The target is a HIRAN domain-containing protein from Hyphomicrobiales.

Target sequence: MRPGRGWVVPVVGESRYQDVLQMLYRKNGGSGHDIKVSAALVPENDNAADPNAVRVEIESRGVGYLPREMALEYRAALGESSGQCSAKIVGGFELDGGSSAHFGVKLNLAWPPRMK

Starting antibody Fv, numbered sequentially along each chain: VH: EVQLVESGGGLVQPKGSLKLSCATSGFTFSDYWMHWVRQAPGKDLEWVARINTFSNNYATYYAASVKDRITISRDDSQSMLYLEMNSLRSEDTAMYYCVRTGDDDYDVSLYFWGQGTTLTVSS VL: EIQMTQTTSSLSASLGDRVTISCRASQDIRGYLNWYQQQPDGAVKLLIYYTSKLESGVPSRFSGSGSGTDYSLTITNLEQEDIATYFCQQDARLPLTFGGGTKLEIK

The two are predicted to dock like this:
Amino acid sequence: MRPGRGWVVPVVGESRYQDVLQMLYRKNGGSGHDIKVSAALVPENDNAADPNAVRVEIESRGVGYLPREMALEYRAALGESSGQCSAKIVGGFELDGGSSAHFGVKLNLAWPPRMK
Amino acid sequence: EVQLVESGGGLVQPKGSLKLSCATSGFTFSDYWMHWVRQAPGKDLEWVARINTFSNNYATYYAASVKDRITISRDDSQSMLYLEMNSLRSEDTAMYYCVRTGDDDYDVSLYFWGQGTTLTVSS
Amino acid sequence: EIQMTQTTSSLSASLGDRVTISCRASQDIRGYLNWYQQQPDGAVKLLIYYTSKLESGVPSRFSGSGSGTDYSLTITNLEQEDIATYFCQQDARLPLTFGGGTKLEIK
Repeated sequence: MRPGRGWVVPVVGESRYQDVLQMLYRKNGGSGHDIKVSAALVPENDNAADPNAVRVEIESRGVGYLPREMALEYRAALGESSGQCSAKIVGGFELDGGSSAHFGVKLNLAWPPRMK
Repeated sequence: EVQLVESGGGLVQPKGSLKLSCATSGFTFSDYWMHWVRQAPGKDLEWVARINTFSNNYATYYAASVKDRITISRDDSQSMLYLEMNSLRSEDTAMYYCVRTGDDDYDVSLYFWGQGTTLTVSS
Repeated sequence: EIQMTQTTSSLSASLGDRVTISCRASQDIRGYLNWYQQQPDGAVKLLIYYTSKLESGVPSRFSGSGSGTDYSLTITNLEQEDIATYFCQQDARLPLTFGGGTKLEIK
């Protein structure tokens, strides 16, 4: 996928994936700072919430979705094609007692989306 | 506290019509997708319908078994969910639950359930 | 439409036991599997969402696992309050579909 001007494209729906994000964060050396990872964008036609959903995966694990309007634009530009882009795992500070703050994901993706 | 209170159940004759209501409180109703789920006596739970919010143009989705006979609707100004049922059949006899989703986008899980209201279609 | 199957309709166990309830989907649901507890009076409560996530206020003796088409709910240290019917449910695809339920009874 063509890179944008930074990690500004948000991933939504992360609340169900917090333990996956914590594991990925720690596995990739996260300790109080954002970490860079590779993400896949995968059309998910059978999604119960939205048939136009575009799933975001890190290391083959689902971590959320493109926002609905952006998913429509992705589908309009790229159809059923999957893509890859740079991403950041953000948040996730360790709290007292070993728990972590809420994790988020930001993508580095040119908008409108296109292949390199 | 989140509250979902169903009403409007009762005894109706076959081919009759009925409108169920769900009064909600303790949350911003207009922000949440809402469902109806039913259960016939001694049977499985069955998803009936979903209605989305204003930001999704109030899109509606129905189980095939009830499509064209049942209409889900909402009134955001009064925090009310409705289920209008026409051409009632004996298989529509069930407890009907009003159900709210969670806070997160793309999460259609059935988090908060009302106590239900019973519809009985006489044989 | 995805069919959800709980082959055990009824299960008897003793207080303090460990029980496991199985659920199978007719096709891959990618972990979009929830578990519900239904009390004898009809009240329904979400226990576990997305295979293994405990809903707020649910005791840690409940756990979920699985992937693909095969999922399970485990209850350890069974207590009297756990007498209920347990349903699995998928939310990968519409229509949302439930298993047939497993009624848990204490010997």

All structures and effects of mutations described here are computed predictions, not measurements.

The first design combines heavy Tyr106Phe and light Leu94Glu, after which predicted binding deteriorates sharply. In the starting antibody, our baseline, heavy Tyr106 in CDR-H3 rests against target Val12, Ala49, Ala53, Tyr65 and Arg68 and hydrogen-bonds to the backbone of target Leu66. Light Leu94 in CDR-L3 lies against target Ala48. The mutant cannot be placed reliably on the target. Removing the hydroxyl or putting a charge at a nonpolar contact could each be responsible.

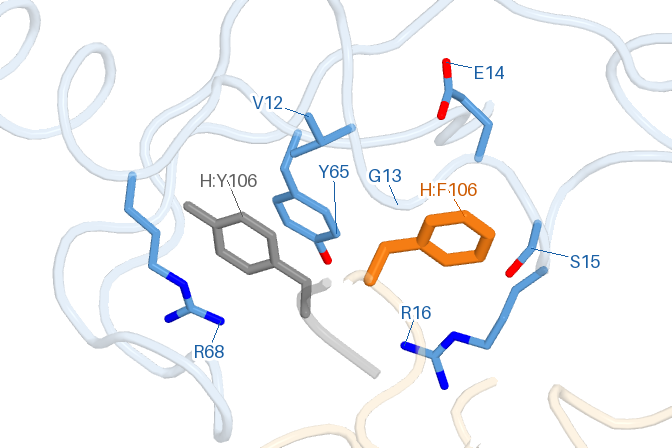
Heavy Tyr106Phe is overlaid on the baseline pose, with the old side chain gray, the new one orange and target residues, including Val12, Tyr65 and Arg68, blue. In every panel, a dashed line is a polar contact in that particular model; only those that persist from model to model count as bonds in the text.

Following light Tyr32Asn, the modelled complex shows greatly improved binding. The CDR-L1 tyrosine lies against target Arg16 and hydrogen-bonds to target Tyr17 and Tyr65, whereas asparagine hydrogen-bonds to the arginine itself. A longer list of contacts is not necessarily better: the bulky ring may fit this polar site less comfortably than an amide. This design becomes the baseline.

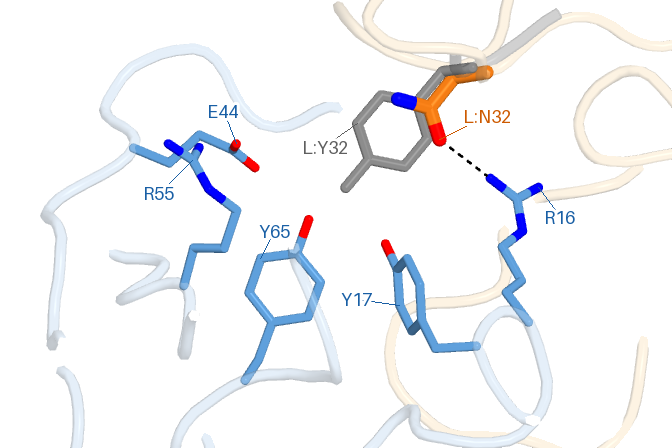
Light Tyr32Asn is shown with target Arg16, Tyr17 and Tyr65.

There is reason to expect that light Asp91Glu makes binding much weaker. Either acid at this CDR-L3 position forms a salt bridge with target Arg16, but with glutamate the antibody shifts and heavy Asp105 loses contact with target Val12. The extra methylene apparently preserves the charge pair at the expense of the surrounding fit. Aspartate stays.

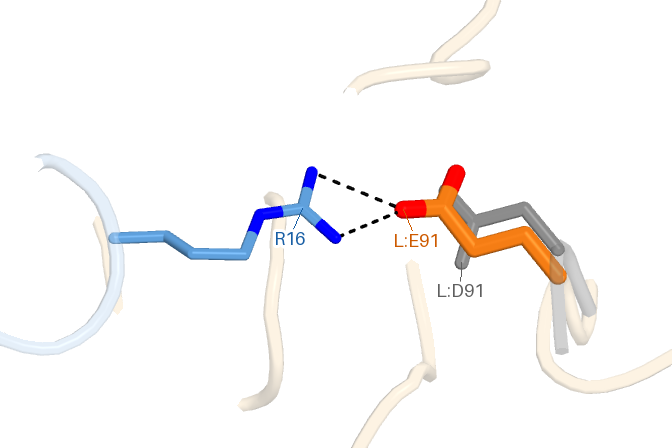
Light Asp91Glu is shown with target Arg16.

In terms of predicted binding, light Leu96Ile is a step backward. Leucine in CDR-L3 only grazes target Ala48, and isoleucine makes no consistent contact. Branching closer to the backbone may disturb local packing, though so marginal a contact hardly explains the result. Leucine is retained.

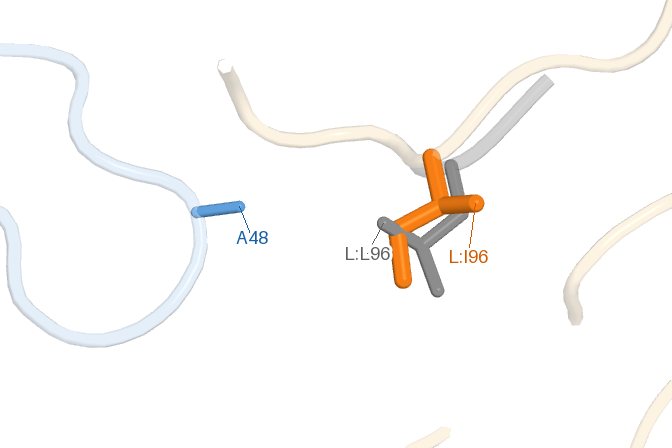
Light Leu96Ile is shown with target Ala48.

If heavy Asn56Glu and heavy Ser109Ala are introduced, the computed verdict is improved binding. In CDR-H2, an asparagine that scarcely reaches target Arg68 becomes a longer, negatively charged glutamate that forms a salt bridge with it. In CDR-H3, alanine gives up serine's hydrogen bond to target Arg16 and only brushes that residue. The new charge pair is a plausible cause, although this comparison cannot separate the mutations. Both enter the baseline.

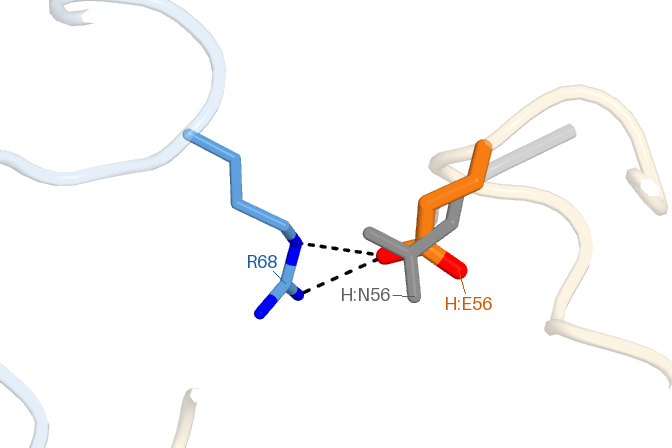
Heavy Asn56Glu is shown with target Arg68.

After heavy Asp103Gly and light Asn32Lys, predicted binding remains comparable. Heavy position 103 in CDR-H3 has no lasting target contact with either residue. The lysine exchanges asparagine's hydrogen bond to target Arg16 for a salt bridge to target Glu44 and a hydrogen bond to target Tyr65. Meanwhile, heavy Asp104 loses its packing against target Gly13 and Ser15 and its bond to that serine's backbone. Gains and losses may cancel, and the baseline stands.

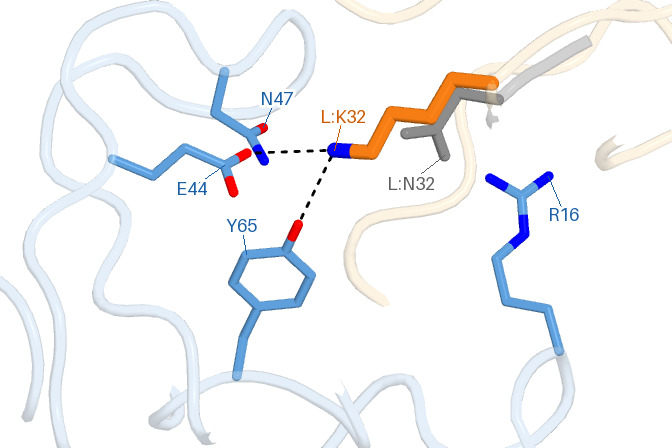
Light Asn32Lys is shown with target Arg16, Glu44 and Tyr65.

Following heavy Tyr106Ala and light Ala92Thr, modelled binding is severely impaired. No dependable complex emerges, so only the old contacts offer clues. Alanine cannot fill the space of the tyrosine ring. Light Ala92 in CDR-L3 makes a backbone-to-backbone hydrogen bond with target Ala48, which a branched threonine might distort. Neither mutation is kept.

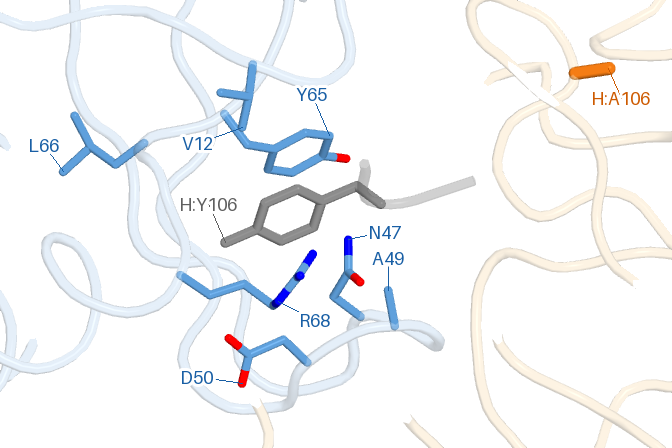
Heavy Tyr106Ala is overlaid on the baseline pose beside target Val12, Ala49, Tyr65, Leu66 and Arg68.

Heavy Asp105Gly with light Leu94Phe is expected to make binding weaker. The CDR-H3 aspartate touches target Val12 and pairs with target Arg68, while glycine offers the arginine only a backbone hydrogen bond. Light Phe94 trades leucine's contact with target Ala48 for a bond between its backbone and that of target Asp46. Elsewhere, heavy Tyr106 gains a hydrogen bond to target Asp50, but heavy Asp104 and heavy Val108 lose contacts with target Ser15 and Ala48, respectively. The new bonds seem not to repay these losses, and the pair is dropped.

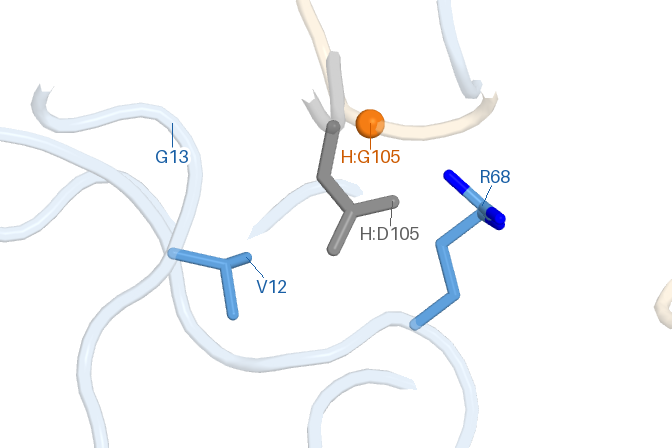
Heavy Asp105Gly is shown with target Val12, Gly13 and Arg68.

For predicted binding, heavy Arg50Ala with heavy Glu56Pro is a large step backward. Heavy Arg50 in CDR-H2 hydrogen-bonds to the backbone of target Ala48 and Ala49, which a methyl side chain cannot do. Proline removes the charge that pairs with target Arg68 and may also bend the loop. The resulting complex is too uncertain to interpret, and the baseline is unchanged.

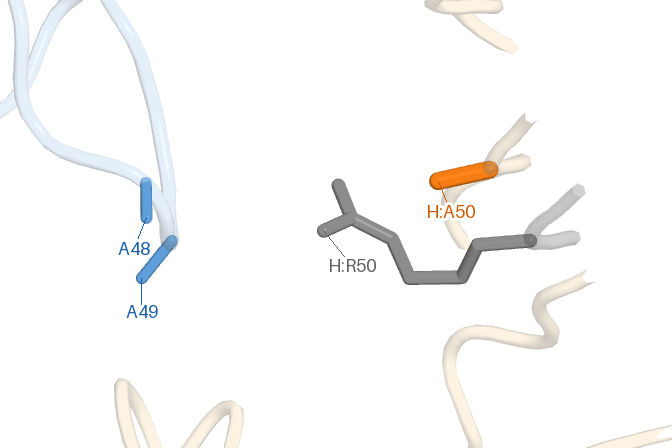
Heavy Arg50Ala is shown with target Ala48 and Ala49.

If light Tyr50Val and light Lys53Leu are introduced in CDR-L2, the prediction is impaired binding. Both positions still touch target Arg16, but the smaller valine misses target Tyr17, and neutral leucine loses the salt bridge to target Asp19. Heavy Asp104 also loses contacts with target Gly13 and Ser15. Added packing between heavy Asp107 and target Arg16 apparently cannot compensate, so both mutations are set aside.

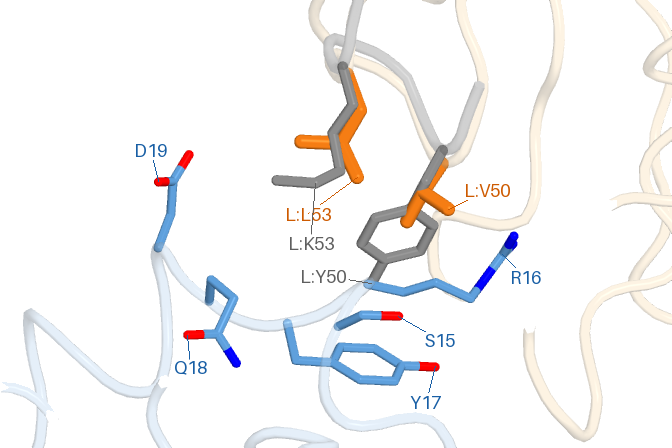
Light Tyr50Val and light Lys53Leu are shown with target Arg16, Tyr17 and Asp19.

After heavy Asp104Met and light Ala92Gly, computed binding deteriorates. The CDR-H3 aspartate nestles against target Gly13 and Ser15, hydrogen-bonding to the serine's backbone and side chain. Methionine retains only packing against the serine, a loss that may outweigh any relief from repulsion by target Glu14. Light Gly92 preserves the backbone bond to target Ala48 but could loosen its loop. The baseline holds.

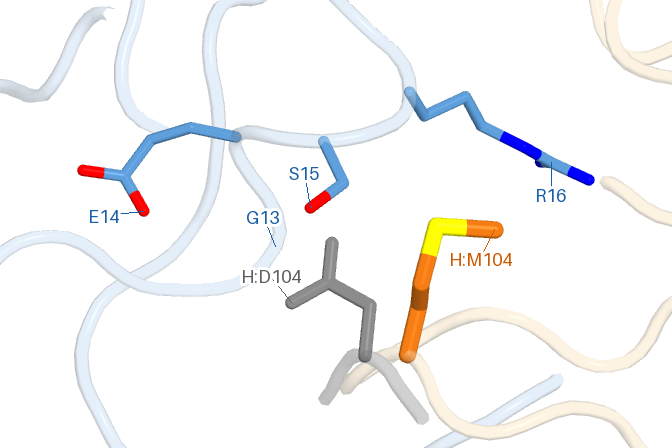
Heavy Asp104Met is shown with target Gly13, Glu14 and Ser15.

Following heavy Tyr106Arg, predicted binding is greatly impaired, and no reliable arrangement of the partners is found. Here the position is tested alone. A flexible cation probably substitutes poorly for a ring lying among target Val12, Ala53 and Tyr65, especially with positive target Arg68 alongside. Tyrosine remains.

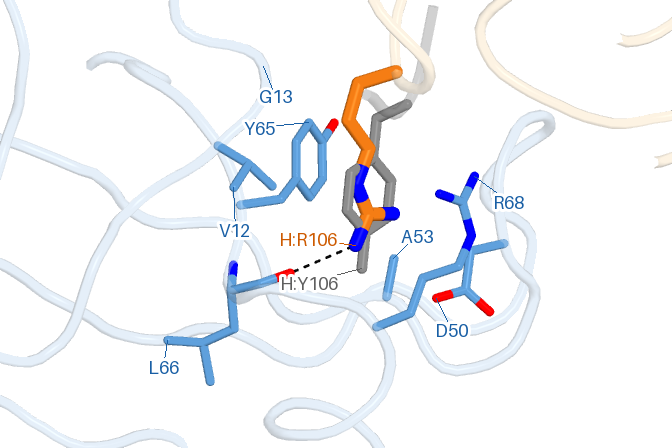
Heavy Tyr106Arg is shown with target Val12, Ala53, Tyr65 and Arg68.

There is reason to expect that heavy Asp105Glu with heavy Ala109Ser weakens binding. Glutamate keeps the contact with target Val12 and the salt bridge to target Arg68, adding packing against that arginine and a hydrogen bond to its backbone. Serine restores the bond to target Arg16. These apparent gains do not explain the outcome, and neither mutation is adopted.

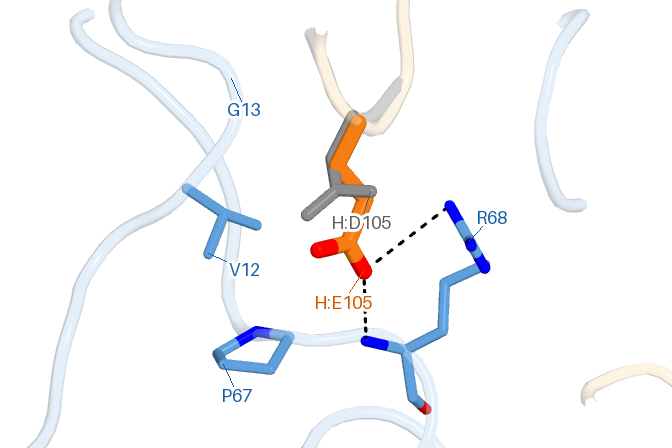
Heavy Asp105Glu is shown with target Val12, Pro67 and Arg68.

In terms of modelled binding, heavy Arg50Leu with light Lys53Thr falls far behind the baseline. Leucine cannot donate arginine's hydrogen bonds to the backbone of target Ala48 and Ala49. Threonine lacks both the charge that pairs with target Asp19 and the long chain that lies against target Arg16. Either loss could matter, but there is no trustworthy structure to inspect. Both mutations are discarded.

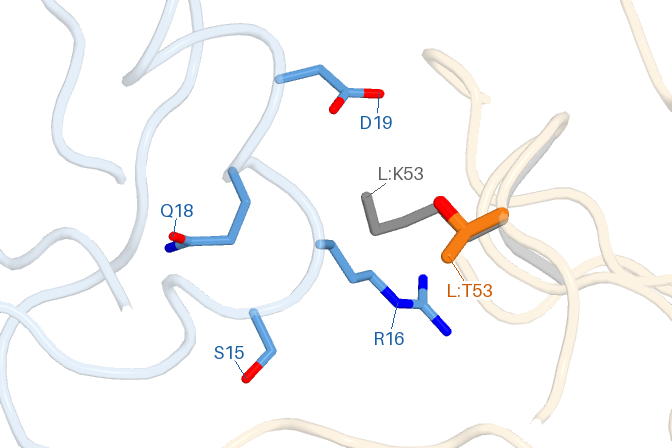
Light Lys53Thr is overlaid on the baseline pose beside target Arg16 and Asp19.

If heavy Tyr106Met and heavy Asp107Trp are introduced, the computed verdict is severe impairment, again without a well-defined complex. Methionine is hydrophobic but has neither tyrosine's flat ring nor its hydroxyl. Tryptophan puts neutral bulk where the CDR-H3 aspartate forms a salt bridge with target Arg16. Both changes may contribute, and neither is carried forward.

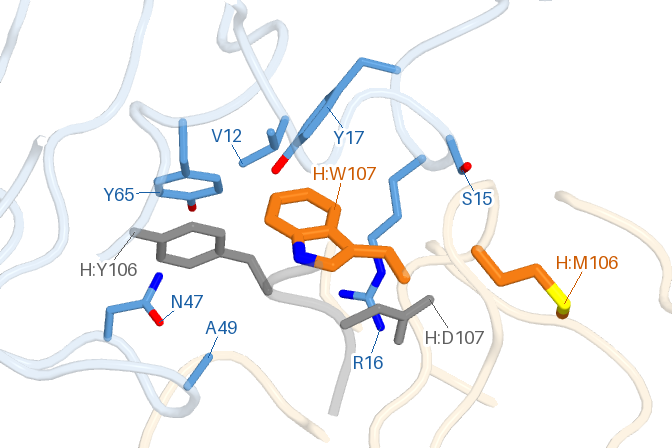
Heavy Tyr106Met and heavy Asp107Trp are overlaid on the baseline pose beside target Val12, Arg16, Ala49 and Tyr65.

After heavy Asp103Gly and light Tyr49Ile, predicted binding improves. At light framework position 49, tyrosine has no consistent target contact, whereas isoleucine settles against target Arg16. Heavy position 103 still makes no lasting contact, though glycine might let the loop adjust. Heavy Glu56 and heavy Tyr106 gain packing against target Arg68 and Asp50, respectively, while light Lys53 loses its salt bridge to target Asp19. Closer packing may explain the gain, but neither mutation can be credited alone. Both join the baseline.

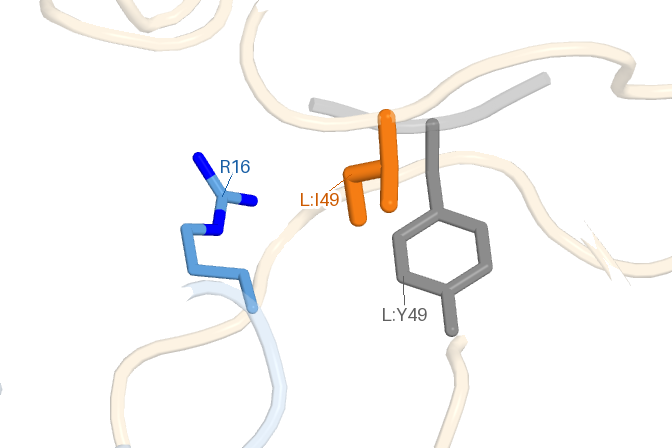
Light Tyr49Ile is shown with target Arg16.

Following heavy Asp105Glu and light Ser52Asn, the modelled complex shows impaired binding. Light position 52 in CDR-L2 only skims target Asp19 before and after. Glutamate keeps aspartate's contacts and adds a bond to the backbone of target Arg68, but heavy Asp104 loses its packing against target Gly13 and Ser15 and its bond to the serine's backbone. The longer acid may suit this loop less well. Neither mutation is retained.

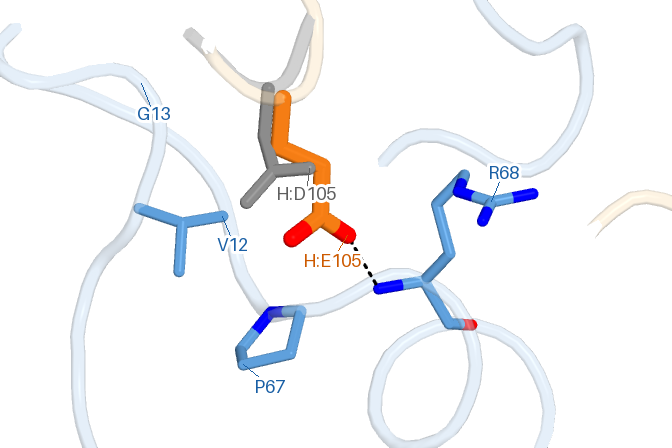
Heavy Asp105Glu is shown with target Val12, Gly13 and Arg68.

The best design therefore carries heavy Asn56Glu, Asp103Gly and Ser109Ala, together with light Tyr32Asn and Tyr49Ile. It is predicted to bind far better than the starting antibody.

Final sequence: VH: EVQLVESGGGLVQPKGSLKLSCATSGFTFSDYWMHWVRQAPGKDLEWVARINTFSENYATYYAASVKDRITISRDDSQSMLYLEMNSLRSEDTAMYYCVRTGGDDYDVALYFWGQGTTLTVSS VL: EIQMTQTTSSLSASLGDRVTISCRASQDIRGNLNWYQQQPDGAVKLLIIYTSKLESGVPSRFSGSGSGTDYSLTITNLEQEDIATYFCQQDARLPLTFGGGTKLEIK

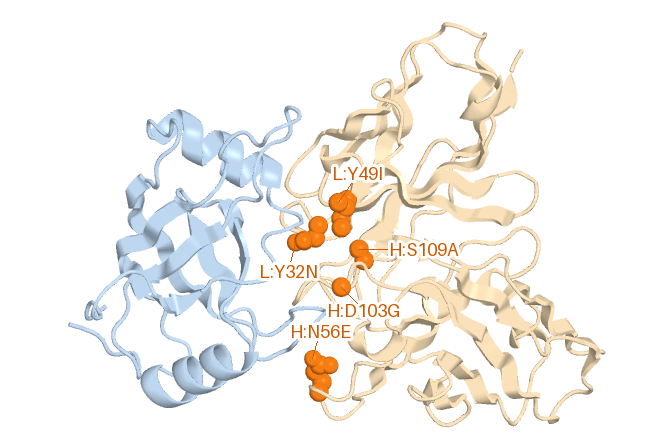
The final complex is shown with the target pale blue, the antibody pale orange and the mutated side chains as orange spheres.

Against this target, the predictions favor a binder that surrounds target Arg16 and Arg68 with complementary groups. Target Arg16 is served by aspartates at light 91 and heavy 107, with packing from light Ile49, Tyr50 and Lys53. Nearby, light 32 prefers a polar, nonaromatic side chain such as asparagine. Target Arg68 is served by glutamate at heavy 56 and aspartate at heavy 105. The favored designs also keep heavy Tyr106 for its ring and hydroxyl, heavy Asp104 for hydrogen bonds to target Ser15, and heavy Arg50 as a donor to the backbone of target Ala48 and Ala49. Nonpolar heavy Val108 and light Leu94 cover that same target loop.

The predictions most directly discourage arginine at heavy 106, tyrosine at light 32 and a longer acid at light 91. Paired mutations also argue, less conclusively, against other replacements of heavy Tyr106, removing heavy Arg50, lengthening heavy Asp105, or exchanging the interface acids for nonpolar residues.